Side-chain replacements in a nanobody against UPF0235 protein ENR92_05010

The target was UPF0235 protein ENR92_05010, from a Deltaproteobacteria bacterium.

Target sequence: MARTFWVNVKPRARREAVVRRAQDEFLVTIHAPPADGEANRRLIELLAEFFHTAKSNIRILRGQKSRRKLIQVD

Starting nanobody sequence: QVQLVESGGGLVQPGGSLRLSCAASRSVSSFLVMGWYRQAPGKERESVASHLRGQPLRYADSVKGRFTISRDNAKNTVYLQMNSLKPEDTAVYYCTTIDFATLDKSWGQGTQVTVSS

Co-folded model of the target and the binder:
Amino acid sequence: MARTFWVNVKPRARREAVVRRAQDEFLVTIHAPPADGEANRRLIELLAEFFHTAKSNIRILRGQKSRRKLIQVD
Amino acid sequence: QVQLVESGGGLVQPGGSLRLSCAASRSVSSFLVMGWYRQAPGKERESVASHLRGQPLRYADSVKGRFTISRDNAKNTVYLQMNSLKPEDTAVYYCTTIDFATLDKSWGQGTQVTVSS
């Protein structure tokens, strides 16, 4: 069964981290700038590492171009 | 907060086998993710084996065919069966879980595996 949650992305961060803020919400800080899918690719990498799973099991359902994203892991 | 306690580590000769256990304070059927990491001295932690609910089991290439992750729901325990052990498998092994409902990630304190002649 798929699990969805919200992520707030902070690009151009000094440190990269995946931090749970609430039951269904994470803050993810990323070195990469927000443009041209670079932050999205890094976001997926960091989440896959956090969830101990393949990148193909992490999808951005909503907010592809927004800092606030709905994510599905499955 | 889930408590995880690893056991079953020890000293074993190359070619030997060990079975690691991870006792959970909560039903293992409630986990979104169950997994094993290892960390050798001076190296970063690496993923060894994992199971995301609803997906195939995953293994690091270095352990495929030799290691098997499994679980026993009645005992609330996750296992790592390690066969054909090599000196390169020497590490502290950690059990990890992510709860389905809360998305909390939990780690055990680790169990040492040493493979040496």
């Amino acid at each position: 069964m798929a699990r969805t949650f919200w992520v707030n992305v902070k690009p151009r961060a000094r440190r990269e981290a995946v931090v749970r803020r609430a039951q269904d919400e994470f803050l993810v800080t990323i070195h990469a700038p927000p443009a041209d899918g670079e932050a999205n690719r890094r976001l997926i990498e960091l989440l896959a590492e956090f969830f101990h799973t393949a990148k193909s099991n992490i999808r951005i359902l909503r907010g592809q171009k927004s800092r606030r994203k709905l994510i599905q892991v499955d | 907060q889930v408590q995880l306690v690893e056991s079953g580590g020890g000293l074993v000769q190359p070619g030997g086998s060990l079975r690691l256990s991870c006792a959970a304070s909560r039903s293992v059927s409630s986990f979104l993710v169950m997994g094993w990491y290892r960390q050798a001295p001076g190296k970063e932690r690496e993923s060894v084996a994992s199971h995301l609910r609803g997906q195939p089991l995953r293994y690091a290439d270095s352990v495929k065919g030799r290691f098997t992750i499994s679980r026993d729901n009645a005992k609330n325990t996750v296992y790592l069966q390690m066969n054909s052990l090599k000196p390169e498998d020497t590490a502290v092994y950690y059990c990890t879980t992510i709860d389905f409902a809360t998305l909390d990630k939990s780690w055990g304190q680790g169990t040492q595996v040493t493979v040496s002649s």

Nothing here was measured in a laboratory; the structures and the effects on binding were all computed.

The first trial made L52V and R53K in the binder's CDR2, counting residues sequentially along the chain, and the predicted outcome was a large loss of affinity. Binder L52 had rested against target T53, N57, V73 and D74, while binder R53 only grazed target M1. The variant could not be placed reliably on the target, so its contacts were unknown. Valine may have been too short to span the patch that leucine covered. The starting nanobody remained the working design.

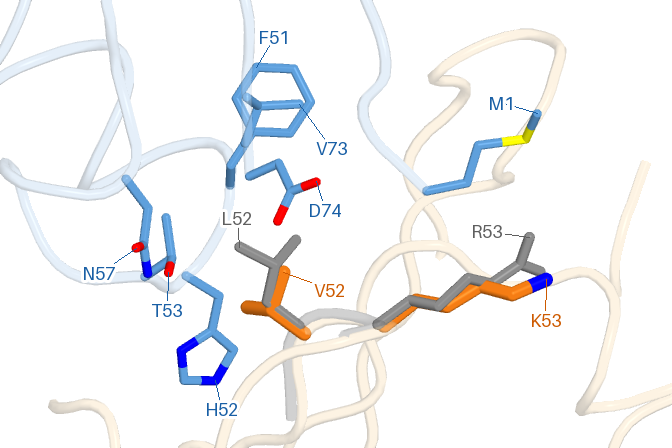
L52V and R53K, laid onto the earlier pose near target M1, T53, N57, V73 and D74, with old side chains gray, new ones orange and target residues blue. Each close-up shows one of several predicted models, with close polar atoms joined by dashes; some don't hold up in repeat predictions, and the text doesn't count them.

In the second trial, the form with G35N, T102V and K105Y was predicted to perform far worse than the working design. Binder G35 had lain at the edge of target H52, binder T102 had made a backbone hydrogen bond to target R20, and binder K105 had both packed against target F50 and bonded to its backbone. No dependable complex emerged. Crowding where the glycine had been, or loss of the lysine's bond, could have been responsible.

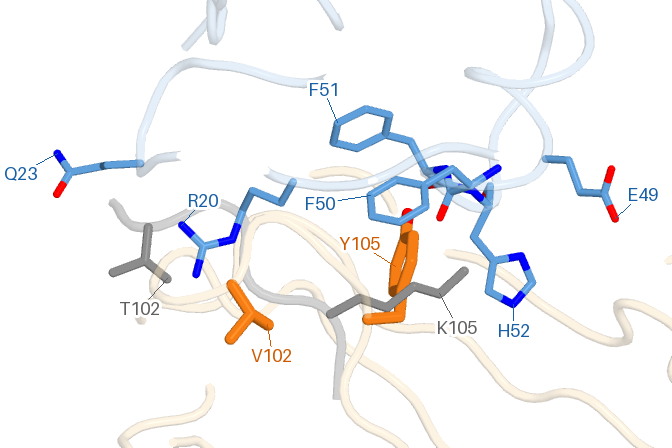
K105Y and T102V, overlaid on the earlier pose, with target R20, Q23, E49 and F50.

When the third trial introduced S50L, L52A and D104T, what we saw was much looser predicted binding. Binder S50 had hydrogen-bonded to the backbone of target H52, and binder D104 had formed a salt bridge with target R20. The new arrangement was uncertain, but leucine had no hydroxyl to offer, threonine had no charge, and alanine kept little of the packing surface of binder L52. Any of these losses might have mattered.

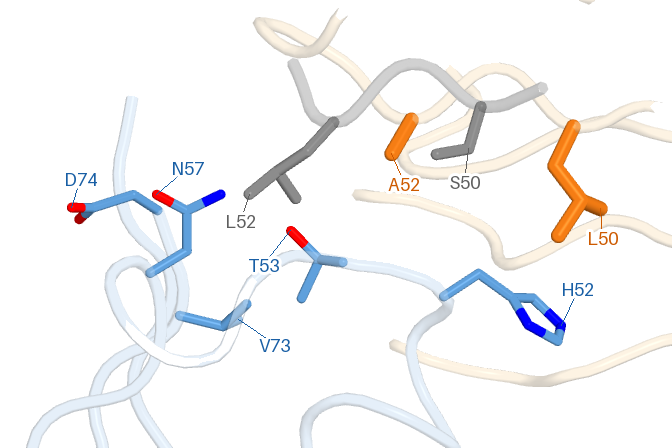
L52A and S50L, with target H52, T53, N57, V73 and D74.

The fourth trial brought R53V and K105E, and the binder's modelled hold became far looser. Binder R53 had had little contact to lose, whereas binder K105 had engaged target F50. Glutamate cannot normally donate a hydrogen bond to a backbone carbonyl as lysine can, which made the charge reversal the likelier cause, though there was no trustworthy structure to confirm it.

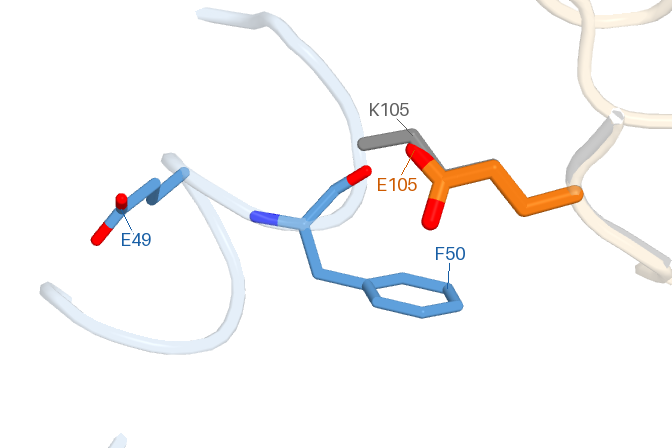
K105E, overlaid on the earlier pose, beside target E49 and F50.

The fifth trial's variant, with F100M, L103H and D104Y in CDR3, was expected to bind much worse. Binder F100 had leaned on target R3, and binder L103 had nestled among target R3, F5 and F26. The variant found no convincing position. A more polar histidine may have suited that largely greasy site poorly, and tyrosine could not have kept the salt bridge to target R20.

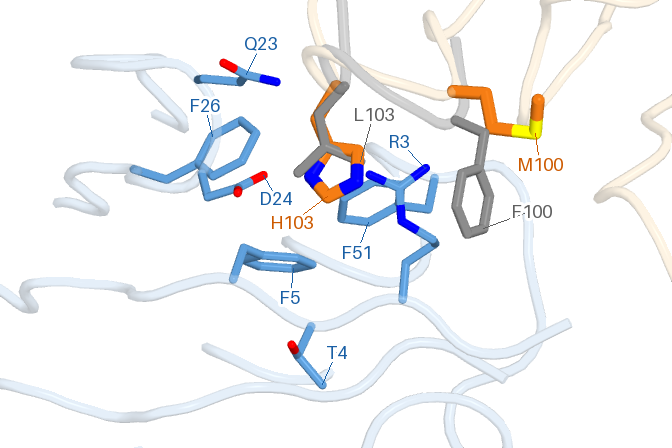
L103H and F100M, with target R3, F5, Q23, F26 and F51.

For L32K and L103W, the sixth trial, the prediction was binding greatly weakened relative to the working design. Binder L32 had packed against target R3 and F51, but the lysine only brushed target M1 and D74. The tryptophan kept target R3 and F5, exchanged F26 for F51 and V73, and made a backbone hydrogen bond to R20. Elsewhere, binder Y37 gained contacts, but binder V33 and L52 lost some packing, and binder E44 came near the like-charged target E16. The bulky ring may have shifted the binder, and the lysine may have been repelled by target R3.

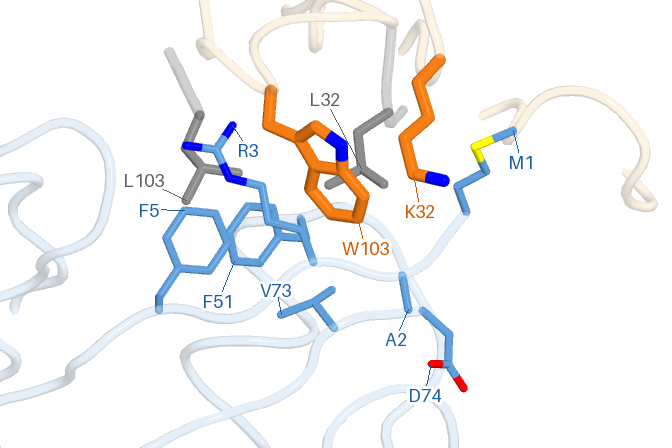
L103W and L32K, with target M1, R3, F5, F51, V73 and D74.

The seventh trial made Q55R alone, and the predicted outcome was a gain of affinity. Binder Q55, in CDR2, had lain against target N57 and D74. Arginine kept the packing with D74 and made a hydrogen bond to N57. Meanwhile, target H52 gained packing from binder S47 and lost it from binder V33. A long, positive hydrogen-bond donor plausibly suited the acidic end of the target chain, although no salt bridge was seen. Q55R entered the working design.

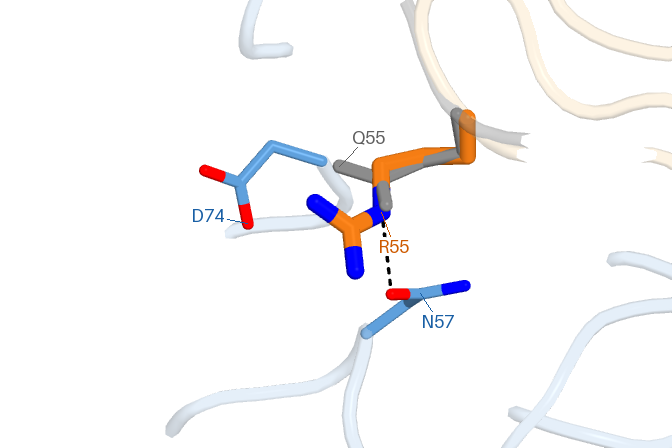
Q55R, with target N57 and D74.

In the eighth trial, the form with G35Q and R58V was computed to perform far worse than this new working design. Binder R58 had stretched along target T53 and A54, and binder G35 had been just within reach of target H52. With no reliable placement, we could only infer that valine fell short of its partners or that glutamine needed more room than was available.

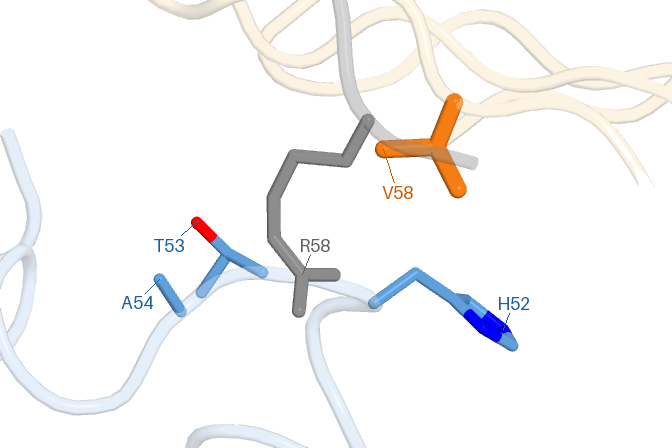
R58V, with target H52, T53 and A54.

Introducing S50T, R53V and L103K in the ninth trial gave much looser predicted binding. Binder S50 had fitted closely against target H52, binder R53 had been peripheral, and binder L103 had touched the rings of target F5 and F26. The new contacts could not be established. Placing a lysine among those rings and beside the positive target R3 looked costly, though the other replacements may have contributed.

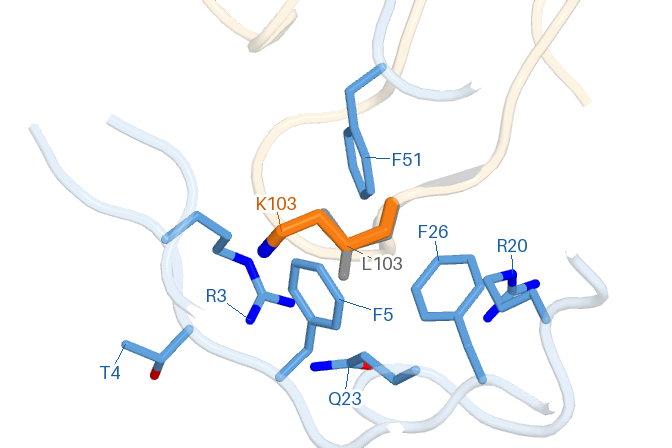
L103K, overlaid on the earlier pose, with target R3, F5, R20, F26 and F51.

The tenth trial made G35D and L52M, and the computed hold on the target was far looser. Aspartate put a charged side chain where glycine had scarcely met target H52, while methionine replaced the branched leucine beside target V73 and D74 with a more flexible chain. No clear binding arrangement appeared, so crowding at the first site could not be distinguished from poorer packing at the second.

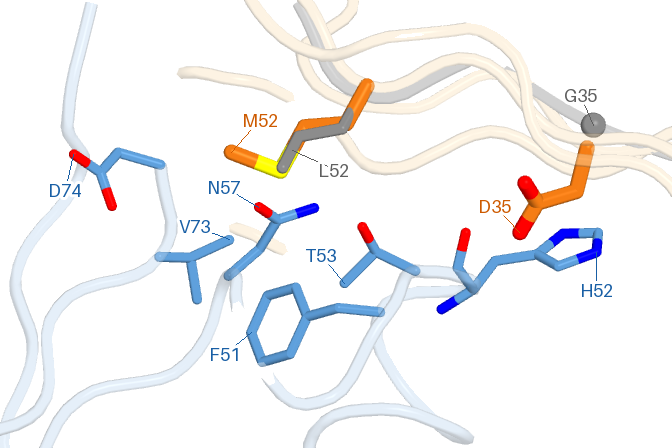
L52M and G35D, overlaid on the earlier pose, with target H52, N57, V73 and D74.

The eleventh trial's variant, with T96D and D104E in CDR3, was predicted to bind better. Binder T96 had already hydrogen-bonded to target H52; aspartate kept a bond and also packed against that histidine, and binder V33 regained its packing there. Binder E104 lay against target R20 without the earlier salt bridge. A carboxylate is a good partner for a histidine ring, so a closer fit there may have outweighed the lost bridge, but neither replacement was tested alone. Both were carried forward.

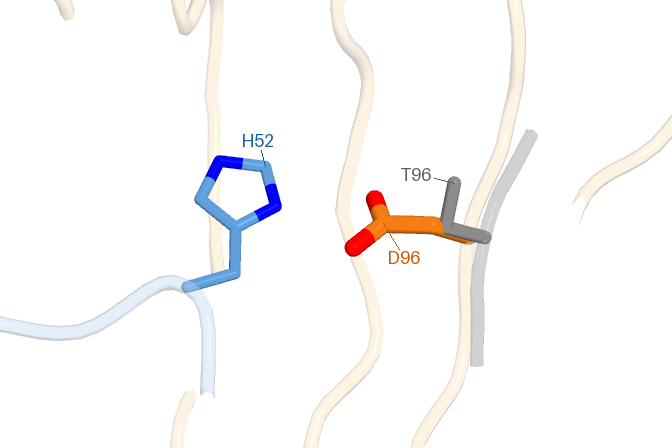
T96D, with target H52.

For I98Y, L103S and K105R, the twelfth trial, predicted binding was greatly weakened. Binder I98 had covered target F50 and F51, with binder K105 also on F50 and binder L103 against target R3, F5 and F26. The variant's position was unresolved. Tyrosine may have been too large for its site and serine too small and polar for the other, while arginine need not have reproduced the lysine's geometry.

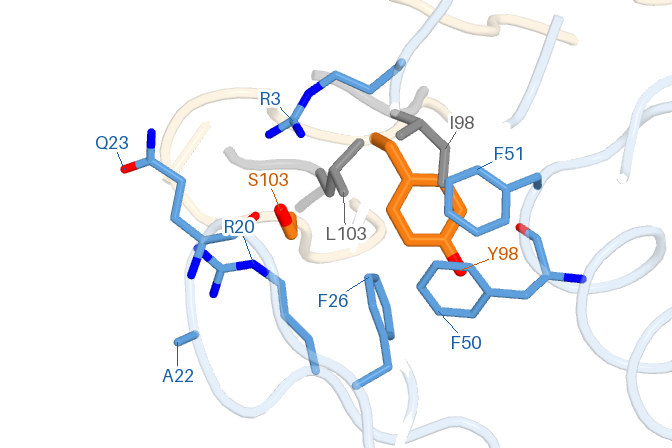
L103S and I98Y, overlaid on the earlier pose, with target R3, F26, F50 and F51.

The thirteenth trial made G35Y, L52F and R58W, and the predicted outcome was a large loss of affinity. Aromatic rings replaced the glycine near target H52, the leucine on target N57, V73 and D74, and the arginine on target A54. No credible complex was obtained, perhaps because so much added bulk kept the surfaces apart.

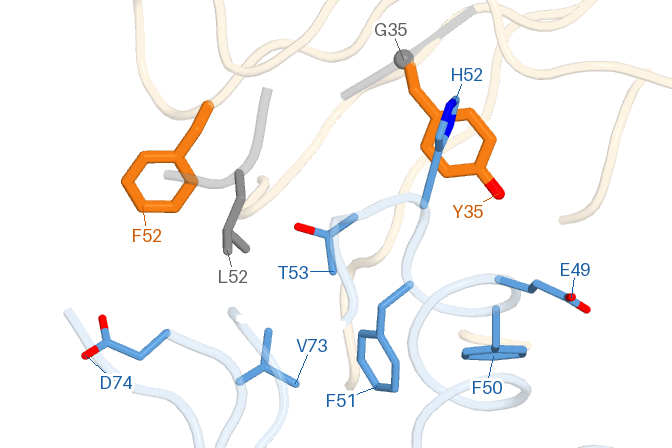
L52F and G35Y, overlaid on the earlier pose, with target F51, H52, T53, V73 and D74.

In the fourteenth trial, the form with V33T, L57P and I98V was predicted to perform better than the working design. Binder V33 had packed against target F51 and H52. Threonine, similar in shape but carrying a hydroxyl, stayed on F51 and hydrogen-bonded to its backbone. Binder V98 kept target F51 but gave up F50, and binder position 57 made no lasting contact before or after.

The neighbours adjusted too. Binder L32 reached target V73 and binder L103 reached target F51, while binder S50 lost its hydrogen bond to target H52 and binder R55 its packing on target D74. The new bond and a snugger fit around target F51 offered a reasonable explanation, though the credit could not be divided. All three replacements joined the working design.

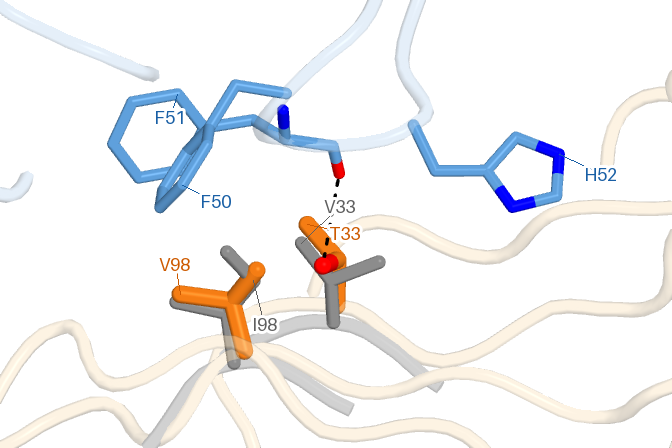
V33T and I98V, with target F50, F51 and H52.

When the fifteenth trial introduced R55Y and V98L, we saw much looser modelled binding. By then binder R55 was hydrogen-bonded to the backbone of target D74, and binder V98 sat on target F51. The variant could not be positioned with confidence. Tyrosine removed the positive charge, and leucine, which branches farther from the backbone than either valine or isoleucine, may have fitted poorly against the ring.

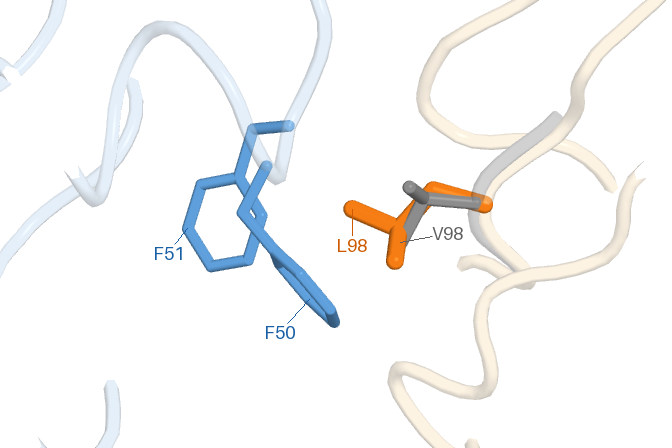
V98L, with target F50 and F51.

The sixteenth trial brought L32F, R53K and T102V, and the predicted hold was far looser. Yet binder F32 still met target R3, F51 and V73, binder K53 lay on target M1 as the arginine by then had, and binder V102 kept the backbone bond to target R20. Binder Y37 and A101 even gained hydrogen bonds. The contacts did not explain this result.

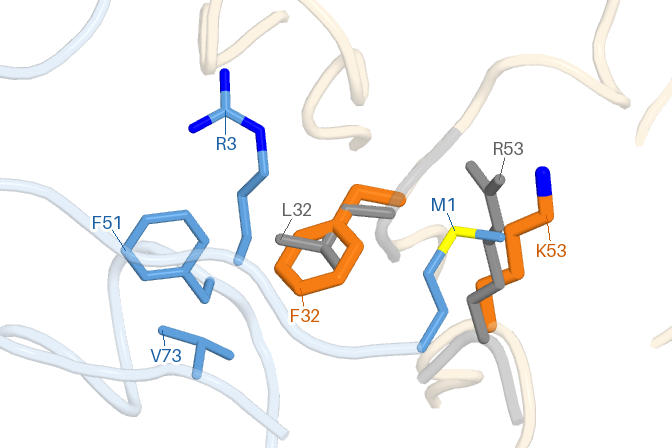
L32F and R53K, with target M1, R3, F51 and V73.

The seventeenth trial's variant, R53S, was expected to bind about as well as the working design. Binder R53 had packed against target M1, which serine hardly reached. That contact apparently contributed little, suggesting that earlier losses involving this position owed more to the accompanying replacements. The working design kept its arginine.

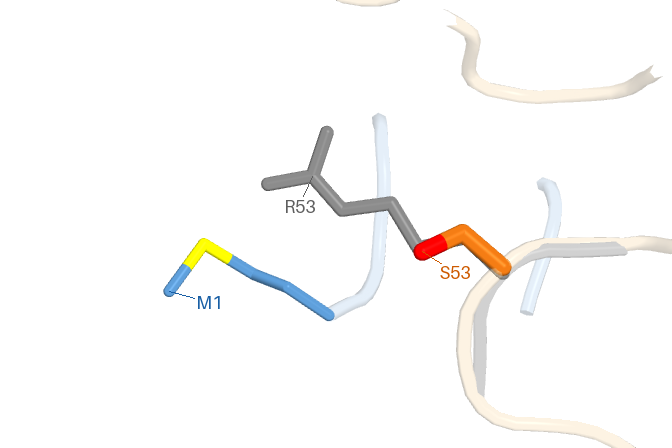
R53S, with target M1.

The best design overall was therefore the one from the fourteenth trial, carrying V33T, Q55R, L57P, T96D, I98V and D104E. It was predicted to bind far better than the starting nanobody, and its interface was modelled with confidence.

Final sequence: QVQLVESGGGLVQPGGSLRLSCAASRSVSSFLTMGWYRQAPGKERESVASHLRGRPPRYADSVKGRFTISRDNAKNTVYLQMNSLKPEDTAVYYCDTVDFATLEKSWGQGTQVTVSS

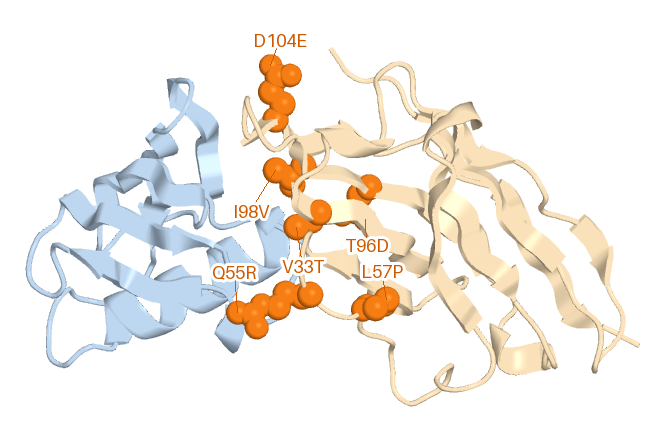
The whole final complex, with the target pale blue, the binder pale orange and the side chains that differ from the start as orange spheres.

So what did this target want from a binder? The predictions favored moderately sized aliphatic side chains on its nonpolar surfaces: binder L32 and V98 around target F51, binder L103 among target R3, F5, F26 and F51, and binder L52 beside target V73. They also favored well-placed polar partners: threonine at binder position 33 for the backbone of target F51, aspartate at 96 for target H52, arginine at 55 near target D74, and lysine at 105 for target F50. Of the gains, only Q55R was isolated. Binder Y37, S47 and S50 completed the surroundings of target H52, binder R58 covered target A54, and the backbone of binder residues 100 to 102 held target R3 and R20.

The predictions went against variants that gave binder G35 a side chain, made binder L103 polar, charged or much larger, put leucine or tyrosine at binder position 98, or replaced binder L32, S50, L52, R58 or K105. Those warnings all came from combined replacements, so they applied less surely to any single position. On the whole, the predictions favored keeping the leucines, leaving room around target H52 and adding hydrogen bonds without adding bulk at the centre of the interface.